The binder covered a mostly helical face of the bacterial ribonuclease VapC, where hydrophobic side chains lie beside several acidic residues and a short loop. The binder was a nanobody, numbered here sequentially along its chain, as is the target.

Target sequence: MIAADASSLSSFLAGEEGDDVEKLADALAQDLLRLPPVVVTEILTDPRIGKLAADRIGAIQLLDIEAGYWRRAGETRATLRRRGLKANVADALIAQSCIDHGVALITRDHDFRHFAKHCGLKLA

Starting nanobody: EVQLVESGGGLVQAGGSLGLSCSASGLMSKIKFAGWYRQAPGKQREFVARISRSGGTKYADTVKGRFTISRDNAKNTVYLQMNSLKPEDTAVYYCSSFFATFLLYWGQGTLVTVSS

Co-folded model of the target and the binder:
């Protein structure tokens, strides 16, 4: 299994190229892609996404929310904030979904590097 | 809906060459990635080669230097040239395509058998 955030999904939809888009294509081809639940909300927030893309995203299996997830996400975010590092709530929720399931995250958002360095997030 | 049809499979001796084709019934220019995967008996489908819309290519390590992927958008066709074939290359080869809308299409597959 492997996860992706909205930055890489949006880049795929926009027709951009990059290492993250190639990893995303491979994950989709092998039916290995799973989404943190908050990522679905983020990507579908764009009202111009089109029905086919929205339906396809809605069909991707989610990373289930485990018992204690919300508290762990807060503690994960606090770890970074104690170090003075950028850690918004949505990124902490995404990172925690990946950490809880032991899956790597496909992203082009550099802010996830802090979660990888200090919180056990695996980057793809 | 896009339909993908592979052709060119067959029996070939080790060290030989074989060219595969994949014809698409839709506009190839709208396809984000086109590629080839293969599945040997009792194994999972594995990546072989991919070509992007801009012409960038990627290959599995096991085929680098022996296989070449190309595309002809005017003919709506993707090609896989396979040289220096080994018995380990024996598999059903599948053509794949992606659109930017996350739509993935597969062909029915073409069998390649490499005898020693």
């Amino acid at each position: 299994m492997i996860a992706a955030d909205a930055s890489s999904l949006s880049s795929f939809l926009a027709g951009e190229e990059g290492d993250d888009v190639e990893k995303l294509a491979d994950a989709l081809a092998q039916d290995l892609l799973r989404l943190p639940p908050v990522v679905v909300t983020e990507i579908l927030t764009d009202p111009r996404i089109g029905k086919l893309a929205a339906d396809r995203i809605g069909a991707i299996q989610l990373l289930d929310i485990e018992a204690g997830y919300w508290r762990r996400a807060g503690e994960t975010r606090a770890t970074l904030r104690r170090r003075g590092l950028k850690a918004n709530v949505a990124d902490a929720l995404i990172a925690q979904s990946c950490i809880d399931h032991g899956v790597a995250l496909i992203t082009r958002d550099h802010d996830f590097r802090h979660f990888a360095k200090h919180c056990g997030l695996k980057l793809a | 809906e896009v339909q993908l049809v592979e052709s060119g499979g067959g029996l070939v001796q080790a060290g030989g060459s074989l060219g595969l084709s994949c014809s698409a019934s839709g506009l190839m220019s709208k396809i984000k990635f086109a590629g080839w995967y293969r599945q040997a008996p009792g194994k999972q489908r594995e990546f072989v080669a991919r070509i992007s819309r801009s012409g960038g290519t990627k290959y599995a390590d096991t085929v680098k230097g022996r296989f070449t992927i190309s595309r002809d958008n005017a003919k709506n066709t993707v090609y896989l040239q396979m040289n220096s074939l080994k018995p380990e290359d024996t598999a059903v080869y599948y053509c794949s395509s992606f659109f930017a809308t996350f739509l993935l299409y597969w062909g029915q597959g073409t069998l390649v058998t490499v005898s020693s």

All structures and binding effects below came from computation rather than measurement. Each mutant was built from, and compared with, the best design up to that point, called the incumbent.

## Mutant 1: F102N

In CDR3, F102 nestled among target L9, F12, L13, L28, R56 and I57, its backbone hydrogen-bonding to R56. With asparagine there, the nanobody was expected to be a weaker binder. It could not be placed reliably on the target, probably because a small polar amide suits this hydrophobic pocket poorly.

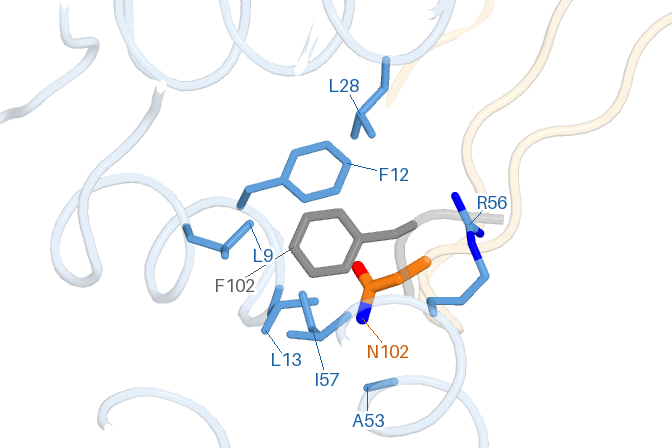
F102N is shown with the old side chain gray, the new one orange and target residues, including F12, L13 and I57, blue. Here and below, any dashes link polar atoms that lie close in one sampled model; the text goes by what most predictions agree on, which may be fewer bonds.

## Mutant 2: R53S

R53 in CDR2 only grazed target E17. Replacing it with serine left expected binding about the same. Serine was equally peripheral, suggesting that the arginine's charge had contributed little.

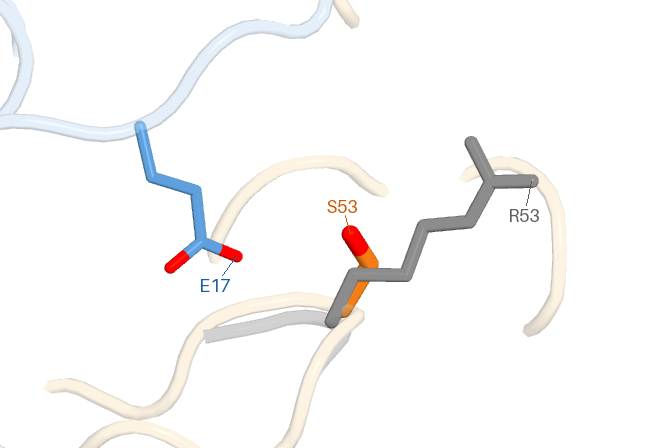
R53S is shown beside target E17.

## Mutant 3: S54Y

S54, also in CDR2, hydrogen-bonded to target E17. The tyrosine mutant was expected to bind about as well as the incumbent. Tyrosine rested against E17 instead, perhaps an even trade for the hydrogen bond.

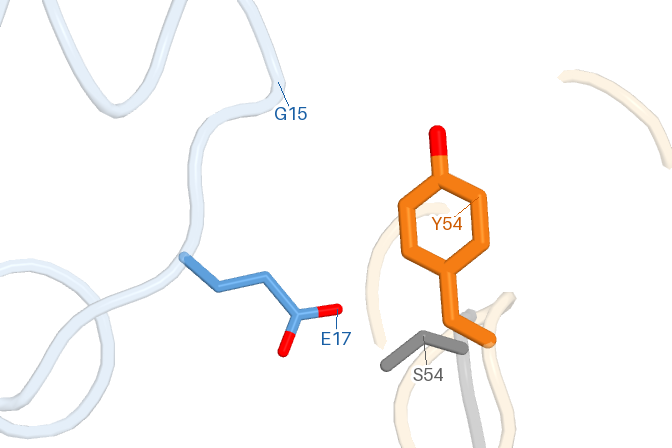
S54Y is shown with target G15 and E17.

## Mutant 4: F102I

Isoleucine replaced the phenylalanine in the target pocket around F12, L13 and I57. A weaker binder was expected, and no dependable binding geometry emerged. Hydrophobicity alone was apparently insufficient, and isoleucine's branch next to the backbone may have fitted badly.

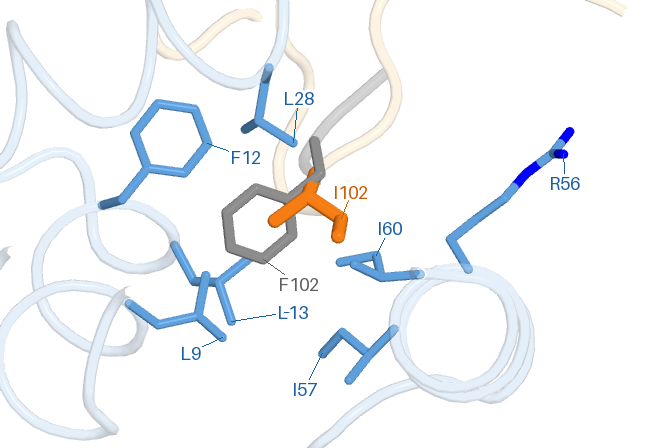
F102I is shown among target L9, F12, L13, L28 and I57.

## Mutant 5: F99L and F102W

Both substitutions lay in CDR3, where F99 skimmed target F12 and F102 occupied the pocket. The pair was expected to make a weaker binder, and its position on the target was uncertain. Tryptophan may have been too large, although this mutant could not separate the two effects.

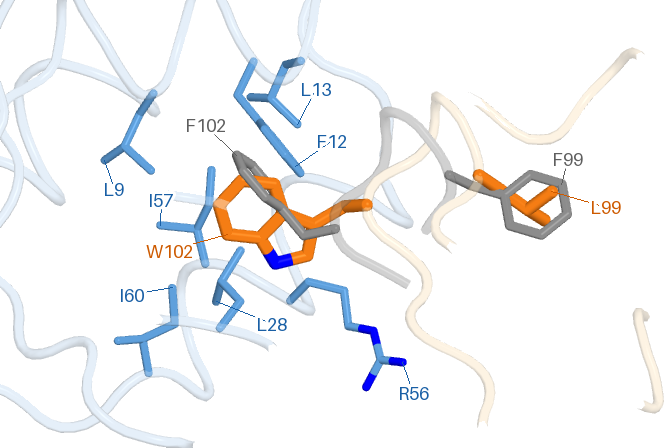
F102W and F99L are shown with target F12, L13, R56 and I57.

## Mutant 6: K32F

K32 in CDR1 lay against target G15 and hydrogen-bonded to the backbone of G15 and E16. The phenylalanine mutant was expected to be a stronger binder and became the incumbent. Its ring lost the hydrogen bonds but stayed against the loop and reached target F12 and V21. Burying that nonpolar surface probably outweighed the loss.

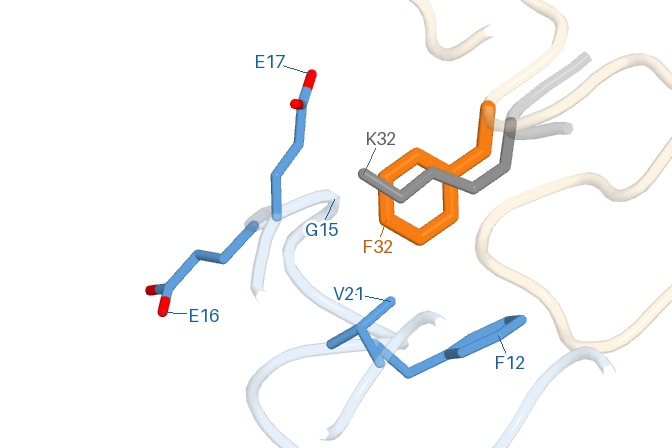
K32F is shown with target F12, G15, E16 and V21.

## Mutant 7: R50E

R50 in CDR2 formed a salt bridge with target D26. Reversing its charge was expected to give a much weaker binder. The complex could not be modelled with confidence, plausibly because glutamate was repelled by target E22 and D26.

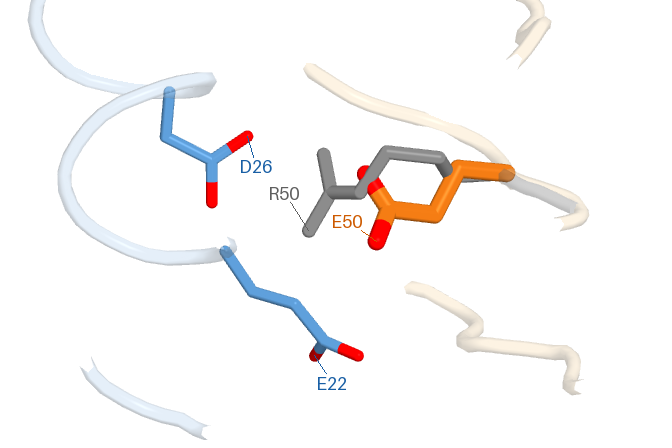
R50E is laid onto the earlier design's pose, near target E22 and D26.

## Mutant 8: F33L and R50A

F33 in CDR1 covered target V21, E22 and A25, while R50 paired with D26. Expected binding hardly changed with the two substitutions. Leucine only brushed A25, alanine made no lasting contact, and binder S52 came to rest against target E17. The salt bridge thus seemed dispensable here, pointing to repulsion as the main trouble with R50E.

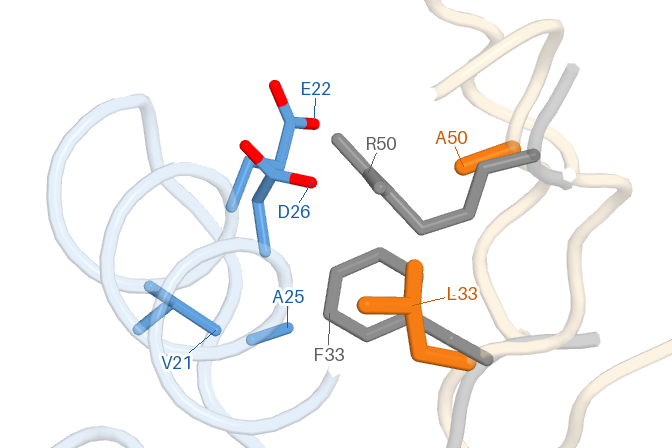
F33L and R50A are shown with target V21, E22, A25 and D26.

## Mutant 9: A100V

A100 in CDR3 touched target L13. With valine, a stronger binder was expected, and this mutant took over as incumbent. Valine kept the L13 contact, while binder T101 met target L52 and A53 and binder R45 gained a backbone hydrogen bond with target Q30. The branched side chain may have helped by reseating the loop.

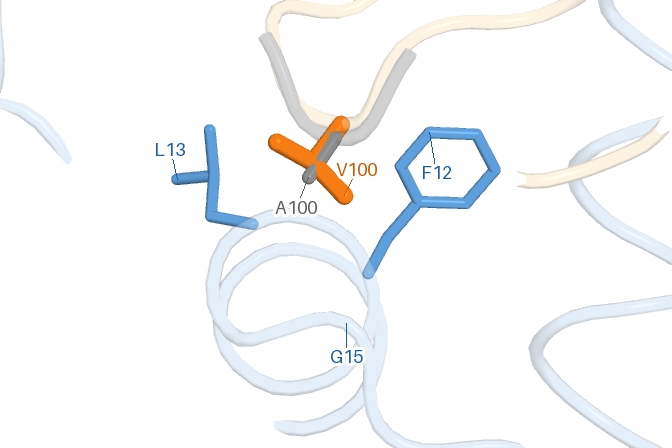
A100V is shown with target F12, L13 and G15.

## Mutant 10: L104V

L104 in CDR3 leaned on target A29. Shortening it to valine was expected to produce a much stronger binder, and the substitution was kept. Valine contacted target L28 instead. A compact side chain may have let the loop sit closer to the helix, but this small shift did not fully explain so large a gain.

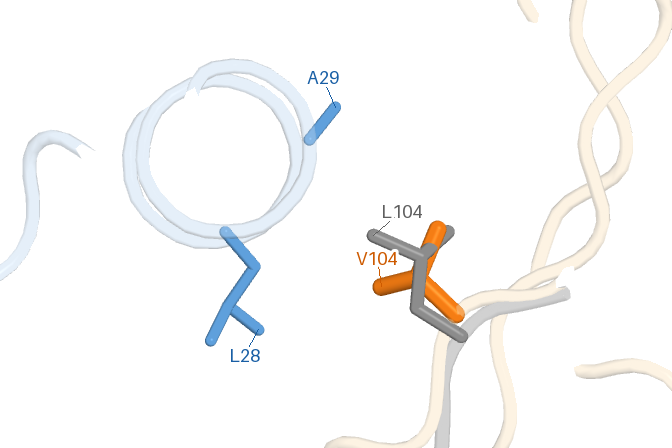
L104V is shown with target L28 and A29.

## Mutant 11: R50Y

R50 now formed a salt bridge and a backbone hydrogen bond with target E22, and lay against A25. The tyrosine mutant was expected to be a far weaker binder, and it had no well-defined placement. Since alanine had been tolerated alongside F33L, a bulky, rigid ring was a likelier cause than lost charge alone.

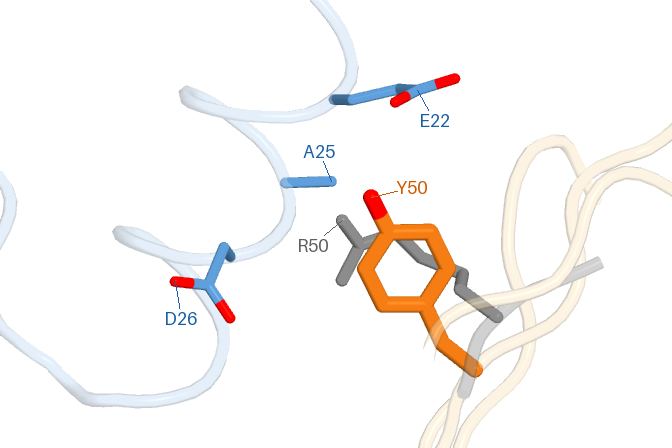
R50Y is shown near target E22, A25 and D26.

## Mutant 12: F102Y

F102 was surrounded by target L9, F12, L13, L28 and I57. Adding a hydroxyl to its ring was expected to yield a much weaker binder. No trustworthy complex was obtained; the pocket probably offered the hydroxyl neither room nor a hydrogen-bond partner.

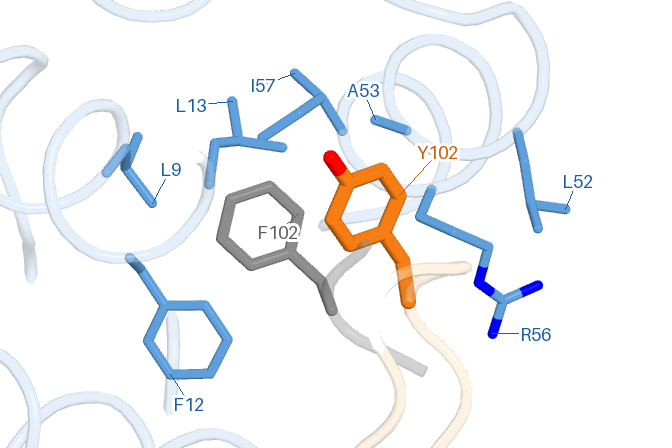
F102Y is laid onto the earlier design's pose, among target L9, F12, L13 and I57.

## Mutant 13: F99Y

F99 made only marginal contact with target F12. Tyrosine brought no appreciable change in expected binding. It remained at the margin, where a hydroxyl presumably cost little, and binder R50 gained a salt bridge with target D26.

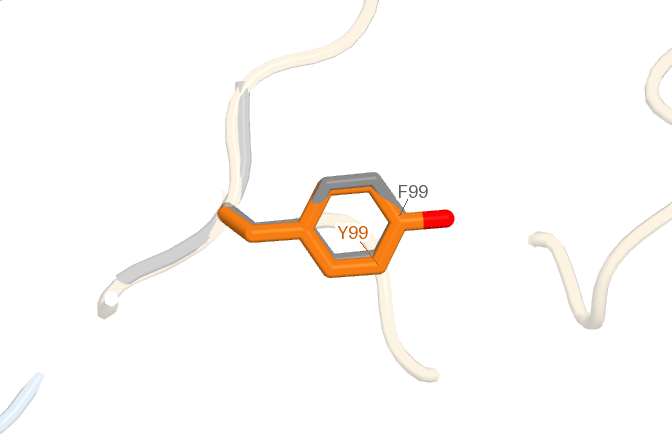
F99Y is shown with no target residue close enough to draw.

## Mutant 14: K58H

K58 in CDR2 rested against target E22. The histidine mutant was expected to be a comparable binder. Histidine scarcely reached E22, suggesting that this contact mattered little.

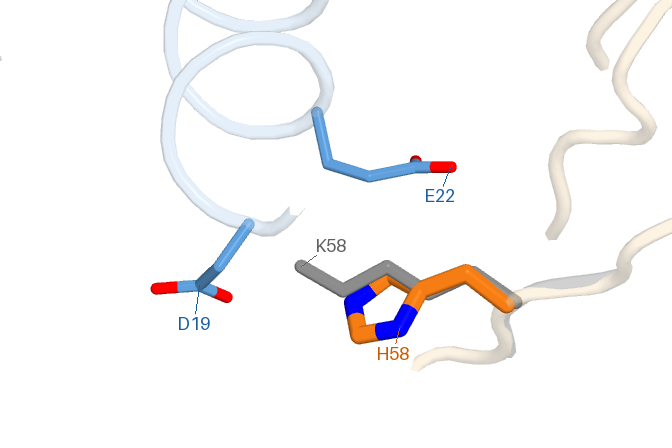
K58H is shown with target D19 and E22.

## Mutant 15: F98V and F102L

In CDR3, F98 lay across target A25 and A29, and F102 filled the pocket lined by L9, F12, L13, L28 and I57. The double mutant was expected to be a stronger binder and replaced the incumbent.

V98 contacted target F12, while L102 met F12, L13, R56 and I57 and made a backbone hydrogen bond with R56. Binder F32 and S54 gained contacts with target E17, and binder R50 paired with D26 while losing its hold on A25 and the E22 backbone. Binder T101 left target A53. The smaller side chains may have let the whole interface resettle, with leucine fitting where the differently branched isoleucine had not. Neither substitution could be credited alone.

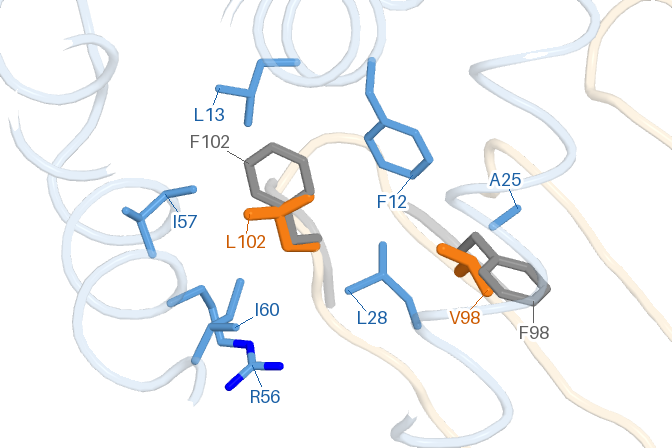
F102L and F98V are shown with target F12, L13, A25, R56 and I57.

## Mutant 16: K30L and F99L

K30 in CDR1 had no persistent target contact, and F99 just reached target F12. The two leucines left expected binding essentially level, and neither engaged the target further. Binder R50 settled against target D26, while binder L103 lost target L52. This tolerance of F99L hinted that tryptophan had been the problem in mutant 5, though the background differed.

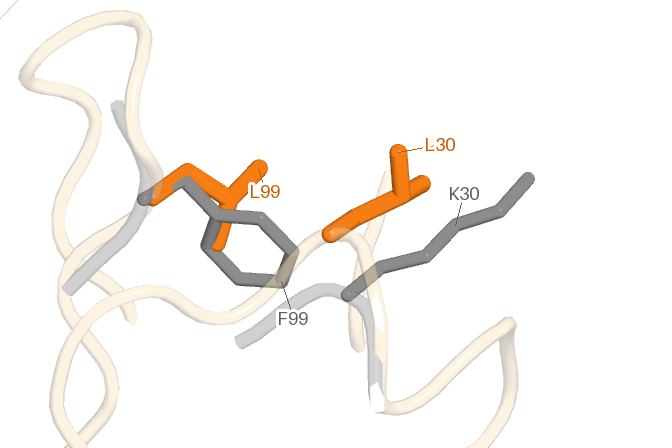
F99L and K30L are shown with no target residue near enough to draw.

## Mutant 17: F99W

Tryptophan replaced the phenylalanine at the fringe of target F12. Neither a stronger nor a weaker binder was expected. The larger ring still only skimmed F12, while binder V98 gained target A25 and binder L103 lost target L52. Position 99 probably lay too far out to matter much.

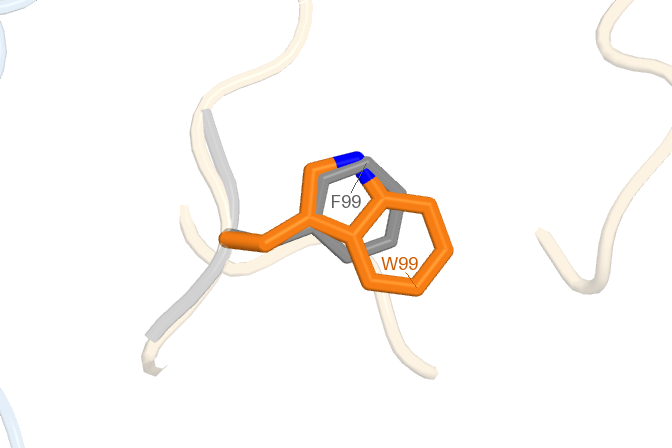
F99W is shown without target residues, none being close enough.

## The resulting design

The best design was mutant 15, carrying K32F, F98V, A100V, F102L and L104V. It was expected to be a much stronger binder than the starting nanobody, and its interface was modelled with confidence.

Final nanobody: EVQLVESGGGLVQAGGSLGLSCSASGLMSKIFFAGWYRQAPGKQREFVARISRSGGTKYADTVKGRFTISRDNAKNTVYLQMNSLKPEDTAVYYCSSVFVTLLVYWGQGTLVTVSS

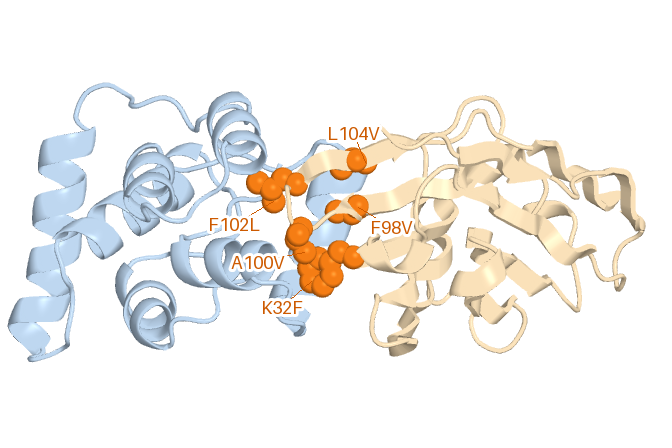
The final complex is shown with the target pale blue, the binder pale orange and the substituted side chains as orange spheres.

## What the target favored

The predictions favored a hydrophobic core supplied by CDR3. Binder position 102, facing target F12, L13 and I57, was selective: it took phenylalanine, or leucine together with V98, whereas asparagine, isoleucine, tyrosine and probably tryptophan were best avoided. Compact valines were preferred at binder positions 100 and 104, the latter against target L28 and A29. At binder position 32, an aromatic ring reaching target F12 and V21 was favored over a hydrogen-bonding lysine.

Around this core, binder R50 and framework Y37 engaged target D26, and binder S52 and S54 hydrogen-bonded to target E17. Arginine suited position 50 without appearing essential, but glutamate and tyrosine there were strongly disfavored. Binder positions 30, 53, 54, 58 and 99 tolerated the substitutions tried. Overall, the predictions favored well-fitted nonpolar side chains on the hydrophobic patch, with no negative charge facing target E22 and D26.